The target was an exotoxin beta-grasp domain-containing protein from Staphylococcus.

Target sequence: MKLSTIAKTSLALGILTTGVMTTHAQSVDATGFNSDGVYLTPKSTQELINYYKKSSFDHHNLSGHRIDNKVEFLDETIHQPIDVRLTGSDKDRFKNDSDLTNVDVFVVREDSSRQVNNQSIGGITKPNSQEYTDYVKKVPFSIERNKNGLKTTQDLQQYQIKKEEVSLKELDFKLRKELIDKHGLYSYGNNAGKIVIKMKDRDLANDYYTFDLSKKLEEERMGDVVDTKYIDRIDVEYK

Starting minibinder sequence: QEDLVDLFDLDLSPDALAFFKLFLKVDFGNDPERLVQMFGNGDSRFIIEYEGQRLYMEVEKYGDDVNLYFDFEDLDDEEQ

Predicted starting complex, target first:
Amino acid sequence: MKLSTIAKTSLALGILTTGVMTTHAQSVDATGFNSDGVYLTPKSTQELINYYKKSSFDHHNLSGHRIDNKVEFLDETIHQPIDVRLTGSDKDRFKNDSDLTNVDVFVVREDSSRQVNNQSIGGITKPNSQEYTDYVKKVPFSIERNKNGLKTTQDLQQYQIKKEEVSLKELDFKLRKELIDKHGLYSYGNNAGKIVIKMKDRDLANDYYTFDLSKKLEEERMGDVVDTKYIDRIDVEYK
Amino acid sequence: QEDLVDLFDLDLSPDALAFFKLFLKVDFGNDPERLVQMFGNGDSRFIIEYEGQRLYMEVEKYGDDVNLYFDFEDLDDEEQ
């Protein structure tokens, strides 16, 4: 590291949270505002927050049966069948009228109406070929923000990926949830931008996947999968 | 509410201090909870650019405390 230190300071973060938390009863007075009272969340952004903060489920080693563009998974431990719609390239990965065995399924419930089965889209992947302690790969992770002519590039620790094969649905959902929870996405005017998953060693120019932060991931992409070994880095931009 | 910059005991030039104050206001909303969120998640490095100036900031997390290291650079000086 080549950073020359001109100034150094230390800050006890616990003091900040103690002051804010002890006055929590007053936070209800600022309905619909951030702590500054300046930022209002648009309805379309609120719908994204509502979707990307849903509970998700990591199911491993399921068996199911495909009929047309739907795979029904029955798992005695979950008490309800899971229906997965195939909407893109996943239609080509499994034979119609066939059994699937030993697959992982990343589930986000797309419809909470009166349906008997849990409805999900895509997210079917191969299980890991071996056990891992913490992660399959850590990749560099950065966030760029540009507001009022001030450009901030934050180089974060690293992002951990826990599967050898991961769906674009799982990548997009988990990344956005972390960005919402930890990095100010959909707060403070950060309502748009992109996530770029940069790939390597696939012999392709401009090899990347882009997720538009102003909208939900397209359903036809939710079943797309990538091999984690080819993921080089993740770069986020808030606009 | 008081400016977040007042929480730091920094020996910066007046220009660099004004720049850091602008960064805290624009990017953090002058919100202590936001400061905890962004600095409390682990080590990170910031490059902050505004009007031909650049502030480098390294964040090192140590328990419930963080150390901030700064380097301030005028980008126009490199054209000389």

All structures and binding effects described here were computed, and none was tested by experiment.

The first mutant combined L7→F with L22→I and left predicted binding essentially unchanged. In a binder loop, L7 had rested against target L16, and the larger phenylalanine reached I15 as well. In helix 1, however, isoleucine gave up the contact that L22 had made with target L150. One hydrophobic contact may have offset the other. The starting design remained the template.

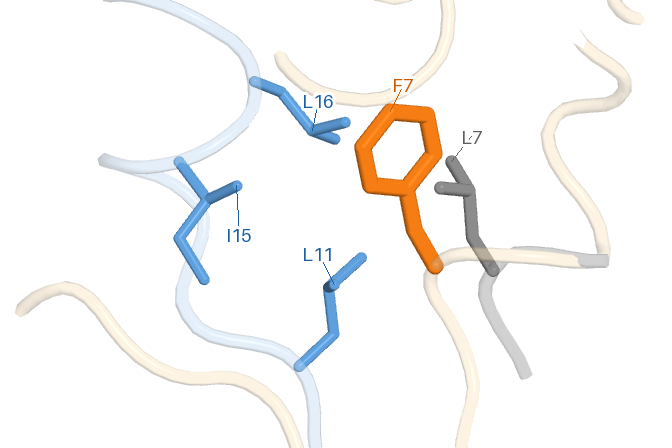
L7→F near target L11, I15 and L16, with the old side chain in gray, the new one in orange and target residues in blue. Throughout, dashed lines are the polar contacts of just the one model drawn; some don't hold up in repeat predictions, and the text doesn't count them.

G29→N with D43→Q gave a predicted loss. Neither loop position was much involved: residue 29 had no stable partner before or after, and residue 43 went from grazing target D155, L156 and Q157 to grazing only Q157. Elsewhere, binder L35 lost its packing against target L16, and binder Q37 its hydrogen bond to the backbone of target D181. Altered loop geometry might have disturbed helix 2, but the local contacts did not explain the result.

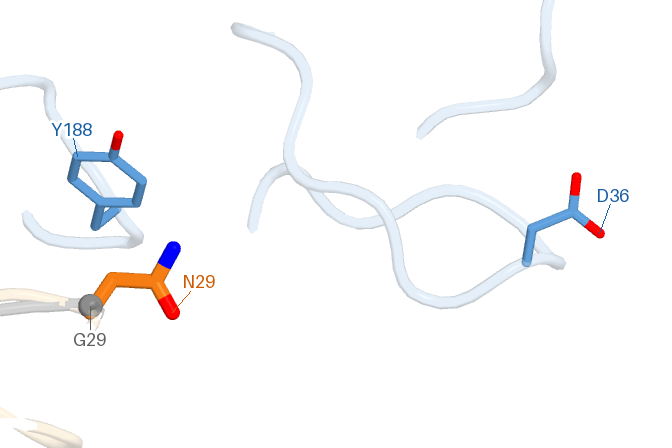
G29→N, shown with target D36 and Y188.

I47→T with D71→E produced a predicted gain. In strand 1, residue 47 bonded to target T153 through the backbone, and threonine, also beta-branched and well suited to a strand, preserved that pairing. In strand 3, D71 had leaned on target S4, and the longer glutamate added a hydrogen bond to it. Binder F72 gained a backbone bond to target T5 and binder E73 a salt bridge to target K2, although binder F70 lost its bond to target I6. A better fit at this end of the strand was plausible, but neither mutation was tested alone. Both entered the template.

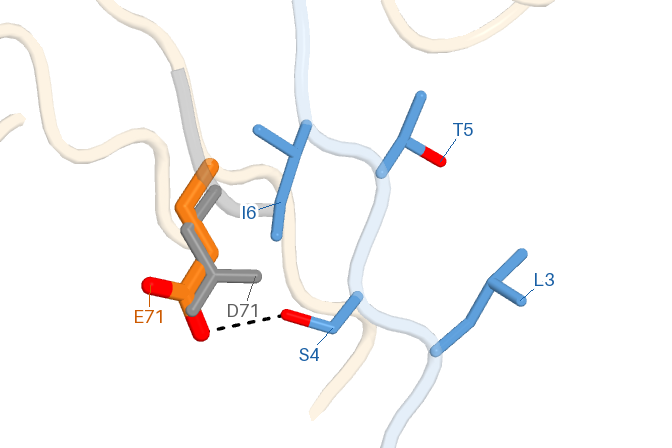
D71→E beside target L3, S4, T5 and I6.

Pairing F39→G with I48→L caused a large predicted loss. F39, in helix 2, had only brushed target L13, and glycine made no lasting contact. I48 had lain against target L150 and T152, whereas leucine kept only T152. Binder L35 and Q37 also lost contacts with the target. Replacing an aromatic ring with glycine could have loosened the helix and the binder's core, though the strand mutation may have contributed too.

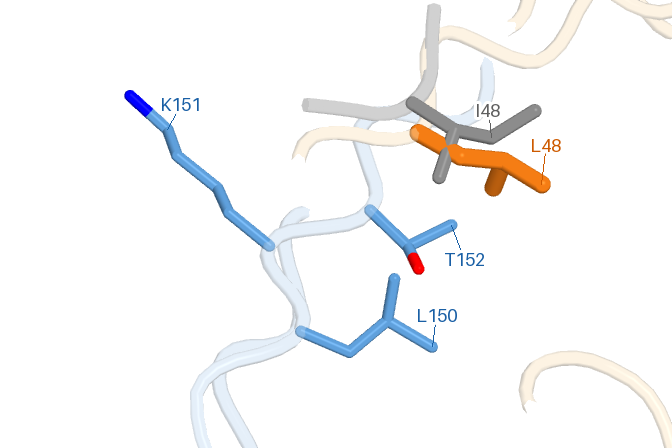
I48→L alongside target L150, K151 and T152.

L7→F returned with R34→K, and the result was a predicted loss. Phenylalanine again settled against target I15 and L16, where the template's leucine had only skimmed L11 and L16. In helix 2, lysine kept the contact with target Y188 and avoided R34's close approach to the like-charged target R145. Both changes looked reasonable locally, but binder D27 lost its salt bridge to target R145 and binder L22 its packing with target L150, which may have outweighed them.

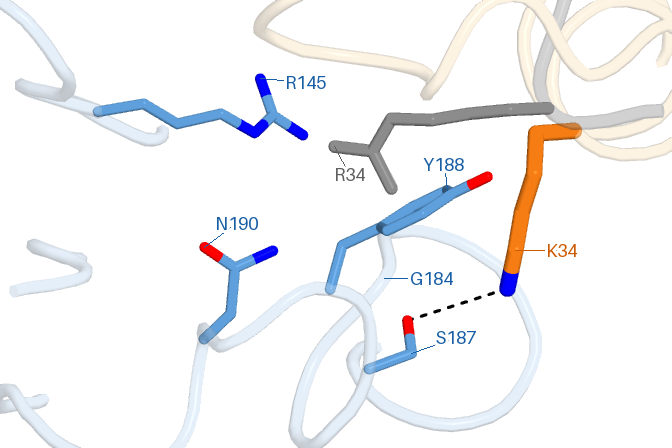
R34→K among target R145, G184, S187, Y188 and N190.

D65→E and N67→D, both in strand 3, were together neutral for predicted binding. Residue 65 sat against target A12 with either side chain. Aspartate at 67 kept the asparagine's hydrogen bond to target S10 and added packing and a salt bridge with target K8. The charges were complementary, but perhaps their attraction only repaid the cost of shedding water. The pair was not carried forward.

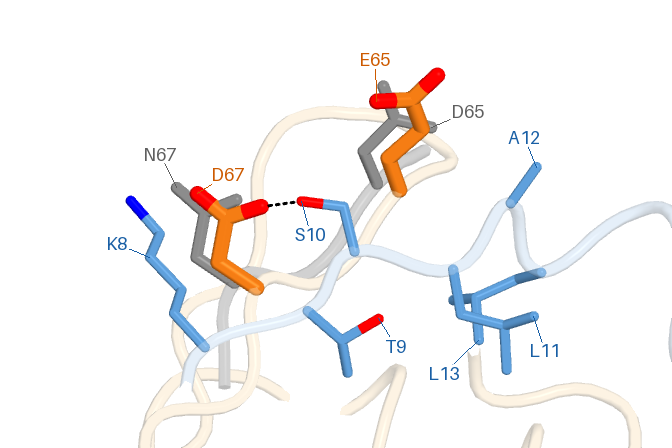
N67→D and D65→E along the target stretch from K8 to L13.

Combining R45→L with D65→E brought a predicted gain. The direct contacts offered little explanation, since residue 45 in strand 1 kept its backbone bond to target D155 and residue 65 stayed against target A12. Elsewhere, binder N41 and F72 gained hydrogen bonds to the backbones of target K182 and S4, respectively, and binder D77 came against target K2 as binder E73 left it. The earlier neutral result with D65→E hinted at R45→L as the cause, but that mutant also carried N67→D, so the credit stayed uncertain. This mutant became the template.

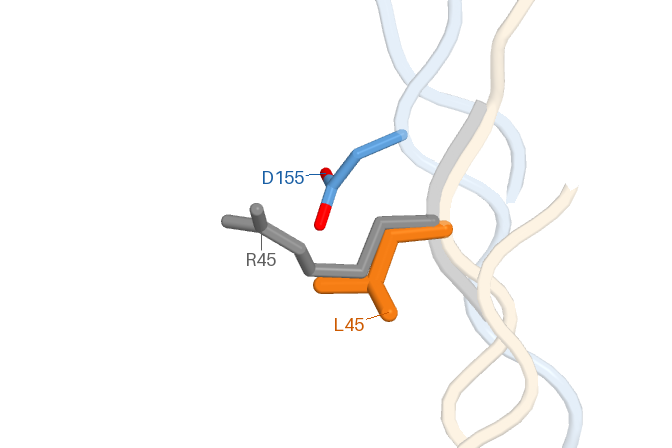
R45→L next to target D155.

V36→E with L68→A led to a predicted loss. In helix 2, V36 had touched target L16. Glutamate spread across target L13, G14, L16 and T17, with hydrogen bonds to T17 and the backbones of G14 and L16. In strand 3, alanine retained L68's backbone bond to target T9 but lost the packing against it. Partly burying a charge among leucines, or leaving a cavity at 68, could have cost more than the new bonds returned.

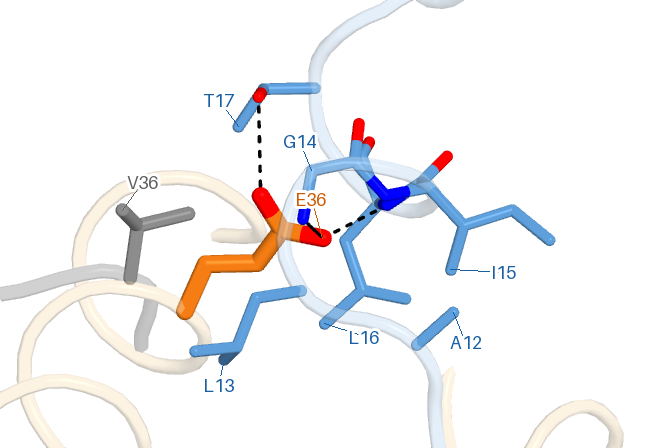
V36→E with the target segment from A12 to T17.

The next mutant joined G42→E to L68→A and showed a predicted loss. The loop glycine had scarcely reached target Q157. Glutamate lay against target L156 and Q157 and bonded to the latter's backbone, but it also brought a negative charge close to target E178. Alanine again gave up the packing with target T9, and binder D27 lost its salt bridge. Either repulsion or the smaller side chain at 68 might have been responsible.

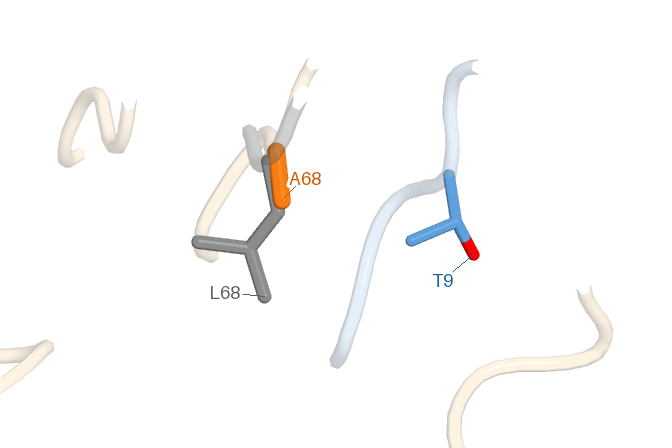
L68→A opposite target T9.

With D27→E and L68→A, the predicted loss was large. D27, in helix 1, had formed a salt bridge with target R145, whereas glutamate, despite its identical charge, hydrogen-bonded to target T152 instead. Binder F23 also came away from target L150, and A68 kept only its backbone bond to target T9. Side-chain length therefore seemed to matter at 27. Every mutant containing L68→A fared worse, which cast suspicion on that mutation without isolating it.

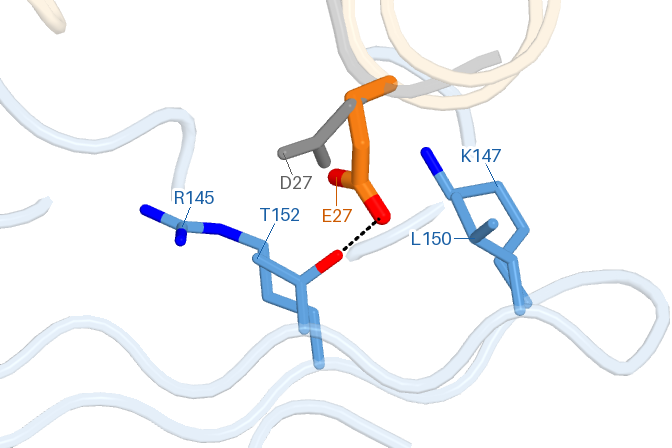
D27→E amid target R145, K147, L150 and T152.

F39→L together with Y50→V resulted in a large predicted loss. Leucine at 39 made firmer contact with target L13 than phenylalanine had. In strand 1, Y50 had covered target G149 and L150, and valine reached only L150. Binder L22 and M38 lost their packing with target L150 and H183, respectively, and the salt bridge from binder D27 broke. Both replacements of F39 had now accompanied large losses, consistent with a role inside the binder's fold, although each came with a mutation that trimmed strand 1 contacts.

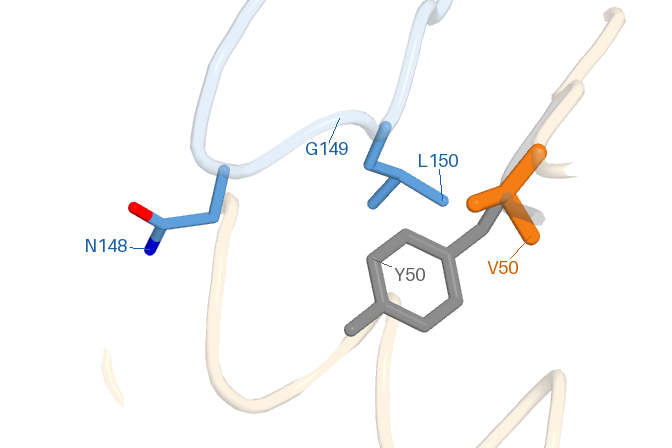
Y50→V by target N148, G149 and L150.

For L4→A with V66→M, the models gave a large predicted loss. Shortening loop residue L4 removed its contact with target M21. In strand 3, V66 had nestled against target L11 and L13 while bonding to the L11 backbone, and methionine kept only the L13 contact. A beta-branched side chain may have held the strand pairing better than a long, flexible one, though the two mutations could not be separated.

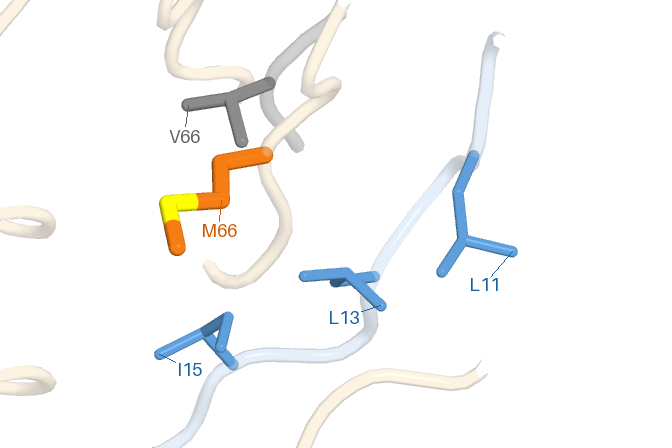
V66→M near target L11, L13 and I15.

P32→I plus F72→T incurred a large predicted loss. Isoleucine preserved the proline's contact with target L16 in helix 2. F72 had made backbone bonds to target S4 and T5, and threonine kept only the one to S4. Binder L22 also lost its packing, and binder D27 its salt bridge. The local changes looked modest for such an outcome, so the rigid proline or the aromatic ring may have been supporting the binder's shape.

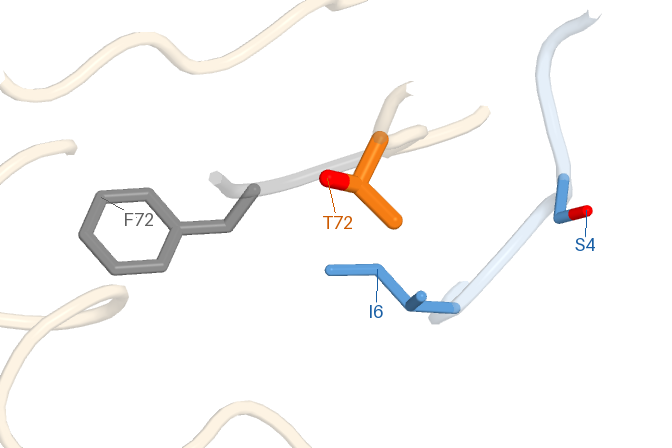
F72→T with target S4 and I6, the old binder superimposed on the new pose.

Introducing F8→W and E71→S yielded a large predicted loss. In its loop, F8 had rested on target L11, but tryptophan left that site and only grazed target M21. Residue 71 was by now only lightly touching target T5, and serine made similarly faint contacts with S4, T5 and I6. Nearby, binder F72 lost its bond to target T5, and binder D77 its packing with target K2. The indole may have been too bulky, or serine may have unsettled the end of the strand.

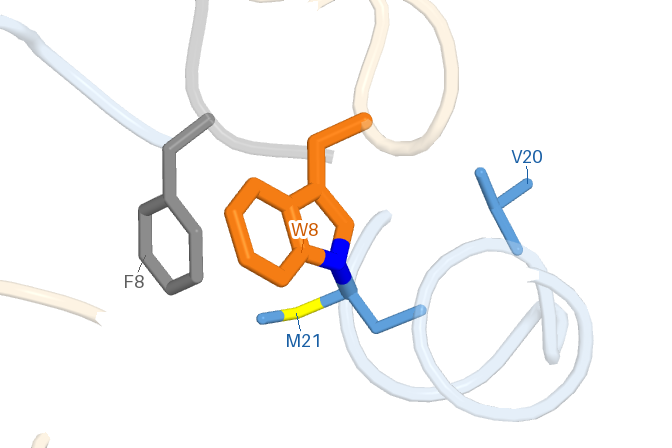
F8→W with target V20 and M21, the old binder superimposed on the new pose.

L35→S with F46→T gave a large predicted loss. In the template, L35 of helix 2 had just brushed target L16, while F46 of strand 1 lay across target T152 and Q154. The mutant could not be placed reliably on the target, so its contacts could not be read. Exchanging two hydrophobic residues for small polar ones may have weakened the fold as well as the interface.

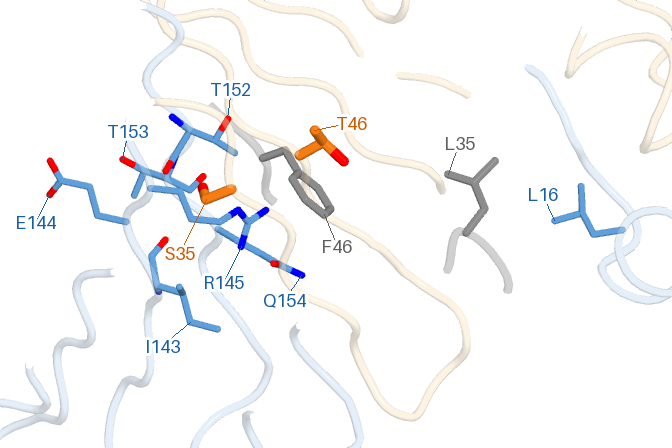
F46→T and L35→S, overlaid on the template's pose, with target L16, I143, E144, R145, T152, T153 and Q154.

The best design overall carried R45→L, I47→T, D65→E and D71→E. It represented a predicted gain over the start, with a confidently modeled interface.

Final sequence: QEDLVDLFDLDLSPDALAFFKLFLKVDFGNDPERLVQMFGNGDSLFTIEYEGQRLYMEVEKYGDEVNLYFEFEDLDDEEQ

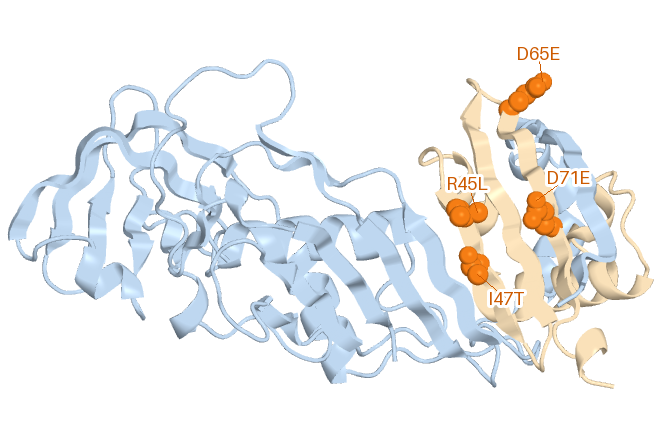
The final complex, with the target in pale blue, the binder in pale orange and side chains that differ from the start as orange spheres.

The predictions favored a binder that paired backbone to backbone with two target strands. Binder residues 45, 47 and 49 bonded to target D155, T153 and K151, while binder residues 64 to 72 ran along the target from L13 back to S4. All the retained mutations lay in these segments: leucine at 45, threonine at 47 and glutamates at 65 and 71, each supported only as part of a pair.

Around that pairing, the models preferred well-fitted hydrophobic and aromatic side chains. Binder L4, F8, P32, V36, V66 and L68 covered target T9, L11, L13, L16 and M21. Binder L22, F23, V26, I48 and Y50 gathered around target L150, and binder F46 lay over target T152 and Q154. The favored polar partners were aspartate at 27 for target R145, and amides at 37 and 41 for the backbone of target D181 and K182.

With the caveat that mutations always came in pairs, the predictions argued against shrinking binder L35, F39, F46, Y50, L68 or F72, enlarging F8 or V66, lengthening D27, or placing glutamate at 36 or 42. Added contacts at one position did not ensure a predicted gain, so preserving the strand pairing and the existing packing appeared to come first.